# Antibody substitutions at a DM2 domain interface

The target is a DM2 domain-containing protein from Petrosaviidae.

Target sequence: MAECPKKVASLIDLANLPTTLREFVGQSQISRLGCFIRVWSYIKDHNLQDQNNKNLVNCDDKLKSILLGKPQVDLAELPMLIKLHFPTEPKR

Starting antibody Fv, numbered sequentially along each chain: VH: EVQLVQSGAEVKKPGSSVKVSCKASGYSSLYQYVHWVRQAPGQGLEWIGEIFPEVGDTKYNQKFKDRATLTVDKSTSTAYMELSSLRSEDTAVYYCARISSLDNSNAFGVWGQGTLVTVSS VL: DIQMTQSPSSVSASVGDRVTITCKASQSISDALAWYQQKPGKSPKLLIYKASTLASGVPSRFSDSGSGTDFTLTISSLQPEDFATYFCQQIRSDPYTFGGGTKVEIK

This is the structural model for those sequences.
């Protein structure tokens, strides 16, 4: 049977990043909240919110590389898509 | 569905400030904009501004920029609109609103019940 | 800022009448227009967005035509519950400006 479910790292806990997210954020460790803020800043700086619905993001190639290749995502999806990069393994 | 519940009516004197609350009940999302709109008695609607709760980023209608402050308490999922230096022209019903989920528009599909603010001398 | 001019300011009508309300934007907003219904003492209710899409639960007697700058809300056969004030809103760019409203009153 599967191991007991592990709690995903909290929004403020620092975690080691996988390669693609590390390249995007430019750091080897960041919290989930910190990562969300970096993605948010990128979206705003590159004007990636959809003009007709600002809840939607039209992903450029760089964002696609960390968001499952999706061409468009809802802002409410971002925390889940970011969470997929963070470890759920037990602490050694 | 998400419901937005606002604080009760207030009576204020000119020159004072008011802070209206807007709490999301049911499914809460820090990843959805909260907008503020007002309606003076017998008048049309004015957009005051918006806030993105998770980050706290705001944008204001220039008319209100110097007097309005939008904030969020993330722990309670409660947005606030504060308006300072009140005058009688600020007498209005104040609404919080959100863009309806995934309907591909900036239209306001979810509204709070409104908060009457009366400014009288 | 994009100005929204709505006309008429009021209309007197009977149940069953066809009612039209116009909304003009000061510059093109493509199809980025919403319509709201507001009854006395109540919050606005979204009727139509993207100029032609009915919000969930809105009866088919409500429709919109137009794009760019000129838009028309039509109520094909007015019902008792349709006596209200109607607002258009441009949703293209902030500040998201509203029309002045049209009060539909019983004749």
């Amino acid at each position: 049977m599967a191991e007991c479910p592990k709690k995903v790292a909290s929004l403020i806990d620092l975690a080691n990043l996988p390669t693609t997210l590390r390249e995007f954020v430019g750091q080897s460790q960041i919290s989930r909240l910190g990562c969300f803020i970096r993605v948010w800043s990128y979206i705003k700086d590159h004007n990636l919110q959809d003009q007709n619905n600002k809840n939607l993001v039209n992903c450029d190639d760089k964002l696609k590389s960390i968001l499952l290749g999706k061409p468009q995502v809802d802002l409410a999806e971002l925390p889940m898509l970011i969470k997929l990069h963070f470890p759920t393994e037990p602490k050694r | 569905e998400v419901q937005l519940v606002q604080s009760g009516a207030e009576v204020k004197k000119p020159g004072s400030s008011v802070k209206v609350s807007c709490k999301a009940s049911g499914y809460s999302s820090l990843y959805q904009y909260v907008h503020w709109v007002r309606q003076a008695p017998g008048q049309g609607l004015e957009w005051i501004g918006e806030i993105f709760p998770e980050v706290g980023d705001t944008k204001y209608n220039q008319k209100f920029k110097d007097r309005a402050t939008l904030t969020v308490d993330k722990s309670t999922s409660t947005a606030y609109m504060e308006l300072s230096s009140l005058r009688s022209e600020d007498t209005a019903v104040y609404y919080c609103a959100r863009i309806s989920s995934l309907d591909n528009s900036n239209a306001f599909g979810v509204w709070g019940q409104g908060t009457l603010v009366t400014v009288s001398s | 800022d994009i100005q929204m001019t709505q006309s008429p300011s009021s209309v007197s009508a009977s149940v069953g009448d066809r009612v039209t309300i116009t909304c003009k934007a000061s510059q093109s907003i493509s199809d980025a227009l919403a319509w709201y219904q507001q009854k006395p003492g109540k919050s606005p209710k979204l009727l139509i967005y993207k100029a032609s899409t009915l919000a969930s639960g809105v009866p088919s007697r409500f429709s919109d035509s137009g794009s760019g700058t000129d838009f028309t809300l039509t109520i094909s056969s007015l019902q008792p519950e349709d006596f209200a004030t109607y607002f258009c809103q441009q949703i293209r760019s902030d500040p998201y400006t509203f029309g002045g409203g049209t009060k539909v009153e019983i004749k």

Every structure and binding outcome here is a computed prediction, with no experimental measurement behind it.

## The first and second heavy-chain loops

Is heavy-chain E54→V, in CDR-H2, enhancing, neutral or detrimental to affinity?

Result: predicted to be enhancing, so this design becomes the reference, the best so far and the basis for further substitutions. Valine rests against target F36, as glutamate did, while some packing by heavy-chain Y31, V55 and D57 disappears. These contacts do not explain the gain.

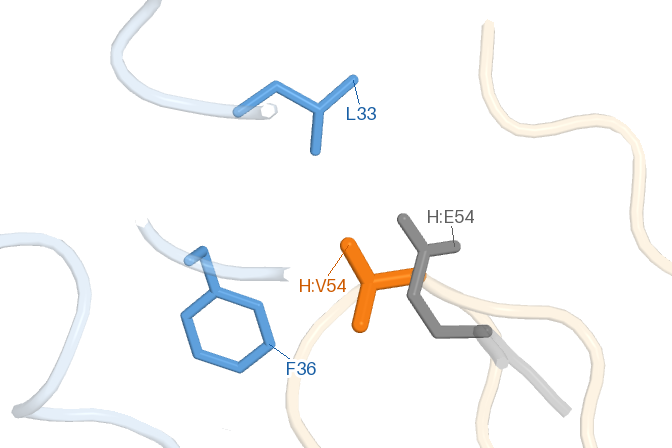
Heavy-chain E54→V, with the old side chain gray, the new one orange, and target L33 and F36 blue. Dashes in these pictures mark polar contacts in a single prediction; the discussion ignores those that don't recur across predictions.

Is heavy-chain Y31→L in CDR-H1, together with heavy-chain N106→Y in CDR-H3, deleterious to binding?

Result: yes, severely so in the prediction. In the reference, Y31 lies against target F36 and P79, while N106 touches target N53 and hydrogen-bonds to the backbone on either side. The variant cannot be placed reliably, and this design cannot tell us which substitution is responsible.

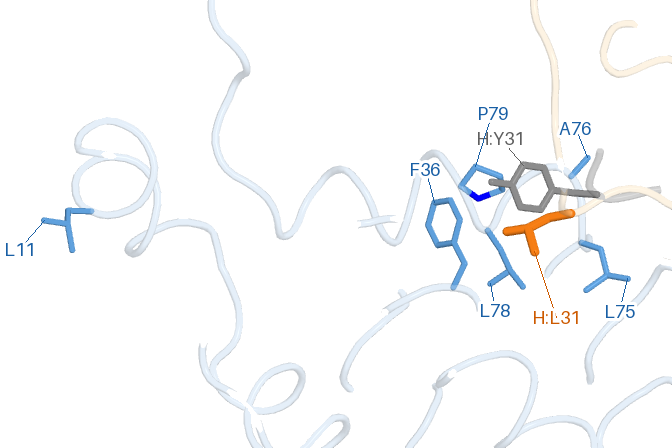
Heavy-chain Y31→L near target F36, A76 and P79.

Following heavy-chain Y33→V in CDR-H1, how does the binder compare with the reference?

Result: it is predicted to bind far worse. Tyrosine hydrogen-bonds to target Q49 and lies against target K54; with valine, no dependable binding arrangement emerges. A short, branched side chain without a hydroxyl probably cannot do either job.

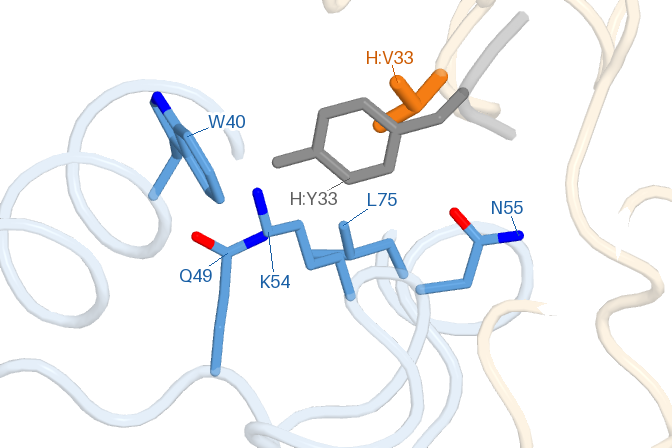
Heavy-chain Y33→V near target W40, Q49 and K54.

Would heavy-chain F52→I, with light-chain Y96→V in CDR-L3, be a step backward?

Result: yes, predicted binding worsens. The F52 ring in CDR-H2 meets target F36, W40 and L75, whereas isoleucine reaches only W40. Valine loses Y96's faint touch on target K54. Thinner hydrophobic packing may outweigh the new contacts elsewhere, which include a salt bridge from light-chain D94 to target K54.

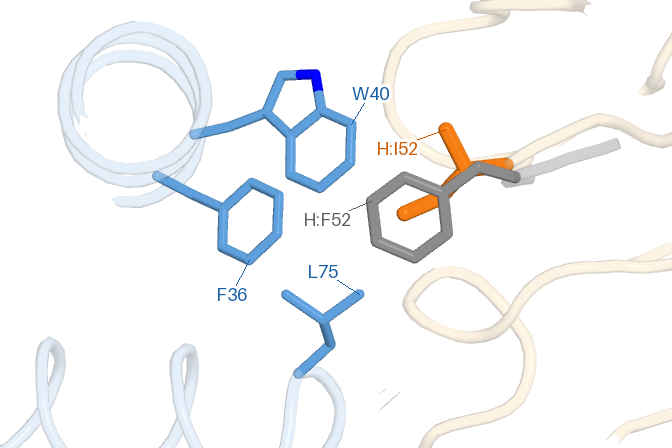
Heavy-chain F52→I beside target F36, W40 and L75.

## Around the target's polar loop

Does combining heavy-chain S105→T and N106→D, both in CDR-H3, improve binding?

Result: no, the prediction is a regression. Serine's glancing contact with target N52 and N53 disappears. Aspartate still touches target N53 but loses asparagine's hydrogen bonds to the backbone of target N52 and K54. Its side chain cannot donate a hydrogen bond, which may account for part of the loss.

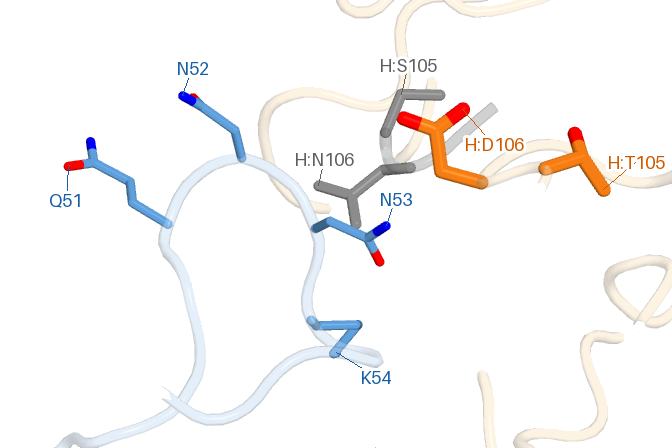
Heavy-chain S105→T and N106→D beside target Q51 through K54.

How would you classify heavy-chain Q32→R with light-chain D94→E: enhancing, neutral or detrimental?

Result: enhancing for predicted affinity, and both enter the reference. In CDR-H1, glutamine only brushes target N55 and A76, whereas arginine forms a salt bridge with target D74. In CDR-L3, aspartate has no steady partner, whereas the longer glutamate pairs with target K54. Both seem to bring a complementary charge within reach, though their contributions cannot be separated.

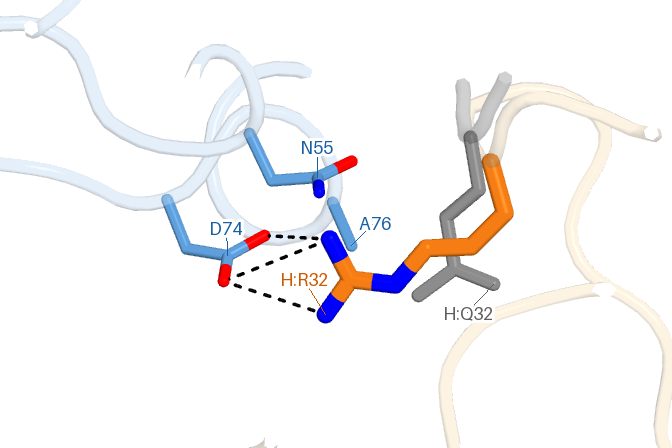
Heavy-chain Q32→R near target N55, D74 and A76.

Is heavy-chain N106→L, paired with light-chain R92→N in CDR-L3, deleterious?

Result: yes, the predicted loss is large. Both original residues hydrogen-bond to target N52, with N106 engaging its backbone. Leucine keeps only the packing against target N53, and the shorter asparagine at light-chain 92 has no lasting contact. The binder probably loses much of its polar hold on this loop.

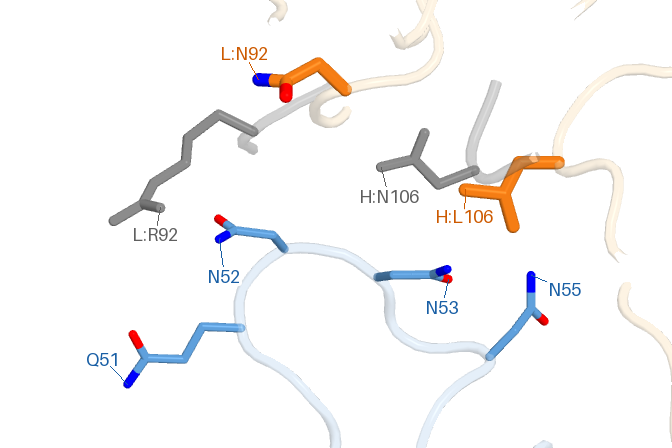
Heavy-chain N106→L and light-chain R92→N beside target Q51, N52 and N53.

After heavy-chain Y33→N and N106→G, how does binding compare with the reference?

Result: it is predicted to be much worse, and the complex has no trustworthy modelled arrangement. Asparagine is polar but probably too short to reproduce tyrosine's contacts with target Q49 and K54. Glycine, meanwhile, removes the side chain that lay against target N53.

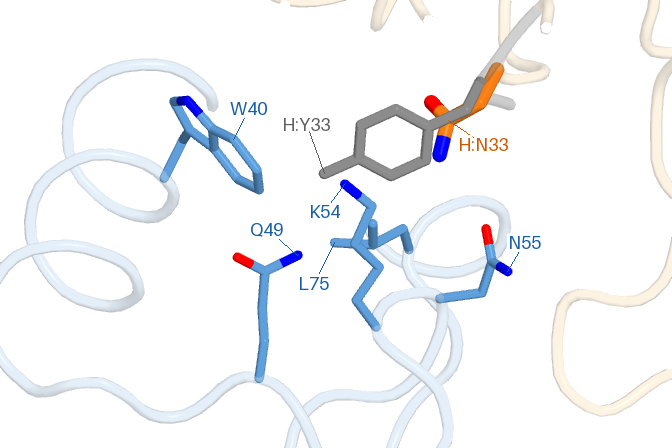
Heavy-chain Y33→N, overlaid on the reference pose, near target W40, Q49 and K54.

Would heavy-chain Y31→M with light-chain R92→H set this binder back?

Result: yes, computed binding worsens sharply. Methionine keeps tyrosine's partners, target F36, A76 and P79, and adds target L75. Histidine, however, loses arginine's hydrogen bond to target N52 and only grazes target Q51. Elsewhere, heavy-chain F52 leaves target F36 while heavy-chain N106 gains loop contacts. These mixed changes do not readily explain so large a drop.

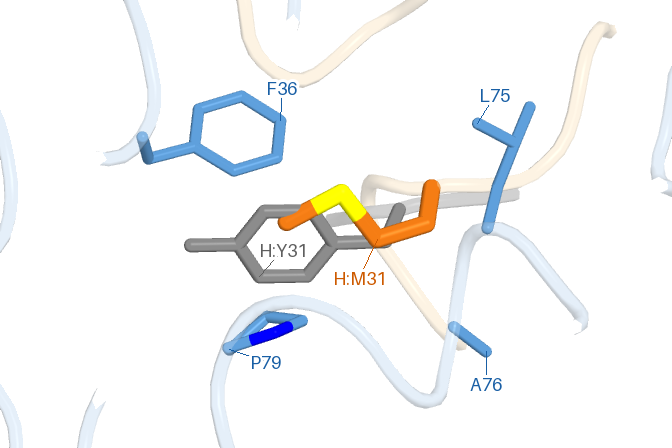
Heavy-chain Y31→M among target F36, L75, A76 and P79.

Does light-chain R92→N alone represent an improvement?

Result: no, a predicted regression. The hydrogen bond to target N52 disappears without replacement, suggesting that arginine's reach matters. The loss is smaller than when heavy-chain N106→L accompanies it on the same reference, so that leucine appears to carry its own cost.

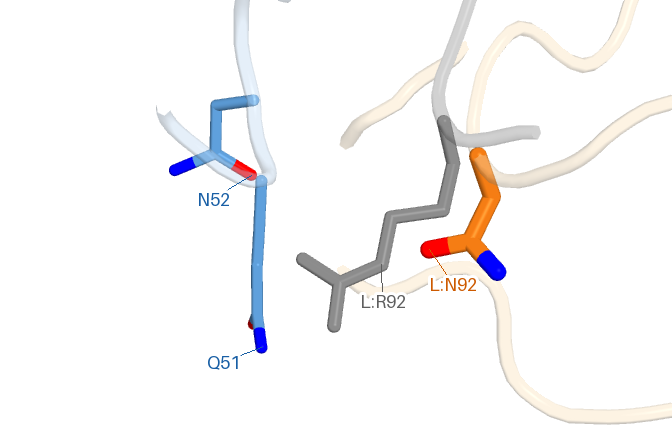
Light-chain R92→N near target Q51 and N52.

## The base of CDR-H3 and neighbouring loops

Are heavy-chain Y33→A and I99→F together enhancing, neutral or detrimental?

Result: strongly detrimental to predicted affinity. Alanine removes the ring and hydroxyl that engage target K54 and Q49, and phenylalanine adds bulk where isoleucine meets target N55. The binder finds no convincing placement, as with the earlier Y33 replacements, although I99→F may contribute.

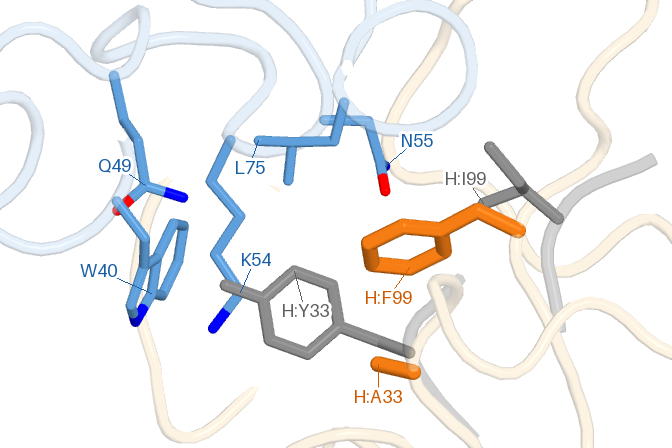
Heavy-chain Y33→A and I99→F, overlaid on the reference pose, near target Q49, K54 and N55.

Is the combination of heavy-chain R32→H and I99→Y deleterious?

Result: yes, it is predicted to weaken binding. Histidine touches target A76 but gives up the salt bridge to target D74. Tyrosine retains contact with target N55 and hydrogen-bonds to that same D74, perhaps an inadequate substitute for a charge pair. Heavy-chain K59 also comes close to target K54, where like charges may repel.

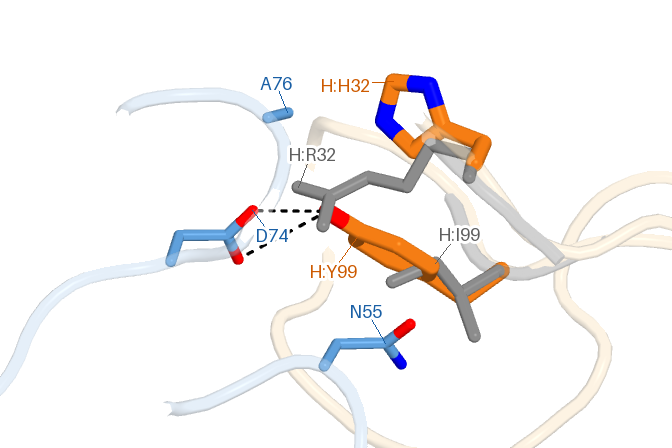
Heavy-chain R32→H and I99→Y near target N55, D74 and A76, with the old binder overlaid on the new pose.

Following heavy-chain V54→E and S100→G, how does the binder compare with the reference?

Result: it is predicted to bind better, and both substitutions are carried forward. The restored glutamate lies against target L33 as well as F36, while position 100 has no steady target contact before or after. Heavy-chain D57 gains packing against target W40, and light-chain Y96 against target K54. Since valine was favored earlier, glycine may help by letting CDR-H3 settle differently, but no design isolates it.

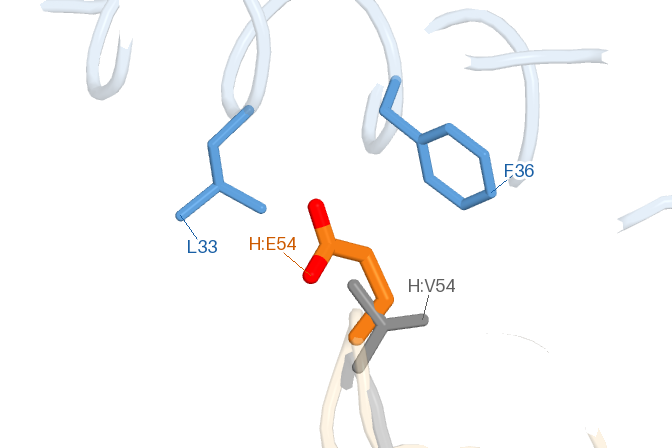
Heavy-chain V54→E beside target L33 and F36.

## Where both chains meet the target

Would heavy-chain N106→F with light-chain R92→S be a step backward?

Result: yes, a long step back in predicted binding. N106's hydrogen bond to the backbone of target K54 and R92's packing against target Q51 both vanish, and neither replacement finds a steady partner. The binder shifts, also losing contacts with target L33 and W40. This suggests that holding the polar loop helps orient the whole interface.

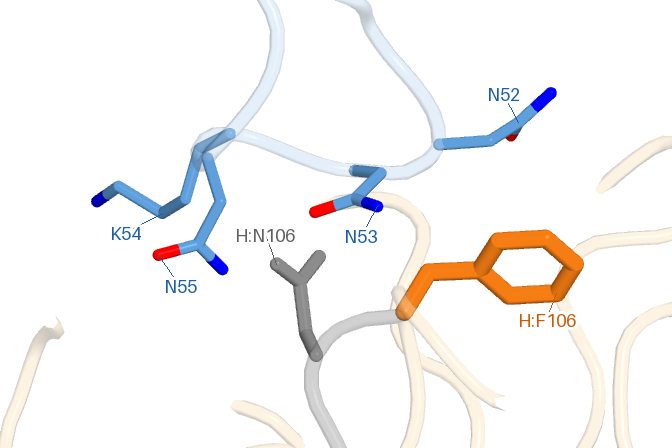
Heavy-chain N106→F near target N52 through N55.

Does heavy-chain F52→L with light-chain Y96→F improve binding?

Result: no, a large computed regression. Leucine keeps target W40 and L75 but misses F36, while phenylalanine, lacking tyrosine's hydroxyl, only skims target K54. Heavy-chain D57 also loses its hydrogen bond to target W40. Both substitutions look conservative, so exact shape may matter here as much as hydrophobicity.

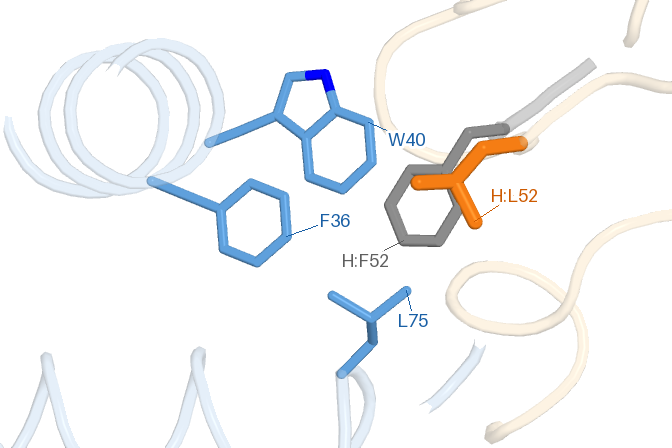
Heavy-chain F52→L beside target F36, W40 and L75.

Is heavy-chain I99→L with light-chain R92→L enhancing, neutral or detrimental?

Result: detrimental to modelled affinity. Heavy-chain L99 only brushes target N53 through N55, where isoleucine sat against N55. Light-chain L92 keeps contact with target Q51 and adds a hydrogen bond through its own backbone, but light-chain Y96 loses its packing against target K54. Looser packing along the loop may outweigh the contacts gained.

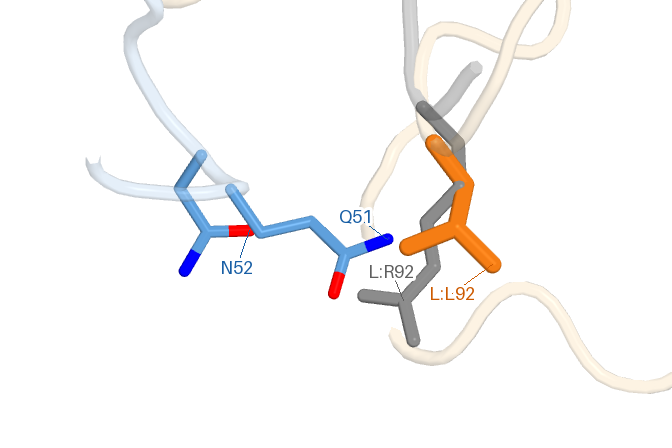
Light-chain R92→L near target Q51 and N52.

## The helical patch and the loop's edge

Is heavy-chain Y31→L on its own deleterious?

Result: no, it is predicted to be about neutral, and the reference keeps tyrosine. Leucine covers the same target residues, F36, A76 and P79, so an aromatic ring seems unnecessary here. This points to heavy-chain N106→Y as the likelier problem in the earlier pairing, although the reference has since changed.

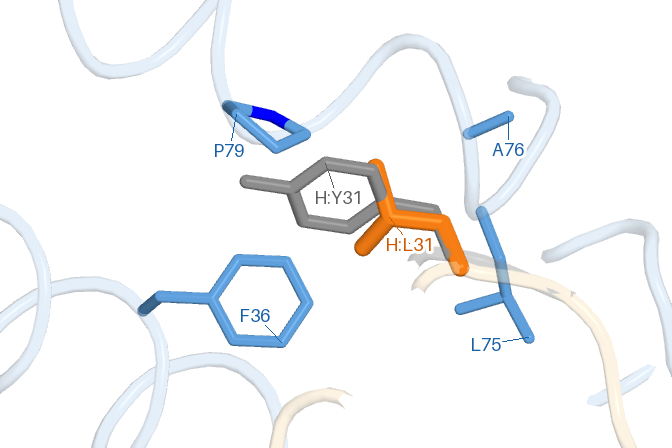
Heavy-chain Y31→L among target F36, L75, A76 and P79.

With heavy-chain S105→Q, how does binding compare with the reference?

Result: it is expected to be comparable, and serine stays. Glutamine trades serine's hydrogen bond to the backbone of target N52 for light contact with target N52, N53 and N55. That bond apparently contributes little, or the new contacts offset its loss.

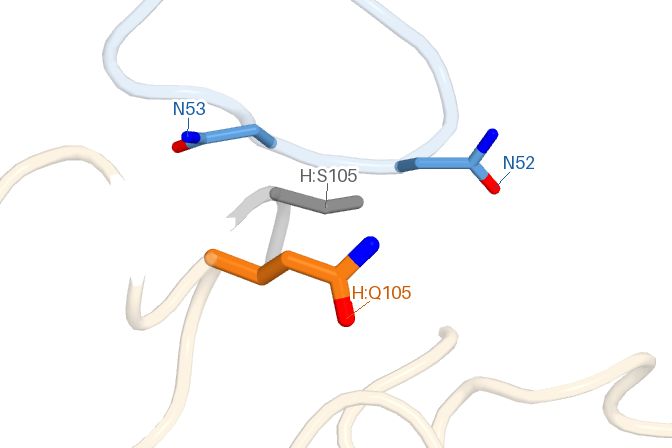
Heavy-chain S105→Q beside target N52 and N53.

## The whole interface

The best design carries heavy-chain Q32→R and S100→G and light-chain D94→E, with heavy-chain 54 back at its original glutamate. It is predicted to bind far better than the starting design.

Final sequence: VH: EVQLVQSGAEVKKPGSSVKVSCKASGYSSLYRYVHWVRQAPGQGLEWIGEIFPEVGDTKYNQKFKDRATLTVDKSTSTAYMELSSLRSEDTAVYYCARIGSLDNSNAFGVWGQGTLVTVSS VL: DIQMTQSPSSVSASVGDRVTITCKASQSISDALAWYQQKPGKSPKLLIYKASTLASGVPSRFSDSGSGTDFTLTISSLQPEDFATYFCQQIRSEPYTFGGGTKVEIK

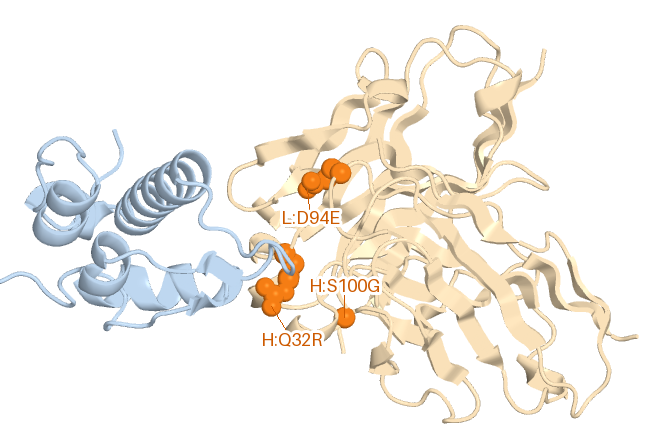
The final complex, with the target pale blue, the binder pale orange and side chains that differ from the start as orange spheres.

What does this target want from a binder? On its helices, the predictions favor phenylalanine at heavy-chain 52, spanning target F36, W40 and L75, and a hydrophobic surface at heavy-chain 31, where tyrosine and leucine serve about equally. They also favor long, complementary charges, introduced here together: heavy-chain R32 for target D74, and light-chain E94 joining heavy-chain E50 at target K54.

Along the polar loop, the predictions favor tyrosine at heavy-chain 33 to reach target Q49 and K54, asparagine at heavy-chain 106 to hydrogen-bond with the target backbone, and arginine at light-chain 92 beside target Q51 and N52. Support for heavy-chain I99 and G100 and light-chain Y96 comes only from paired substitutions, while heavy-chain 105 accepts serine or glutamine.

Above all, the predictions argue against shrinking heavy-chain Y33 or shortening light-chain R92. They also discourage aliphatic replacements for heavy-chain F52 and bulky, acidic or glycine replacements for heavy-chain N106, since every design containing one, always alongside another substitution, loses predicted affinity.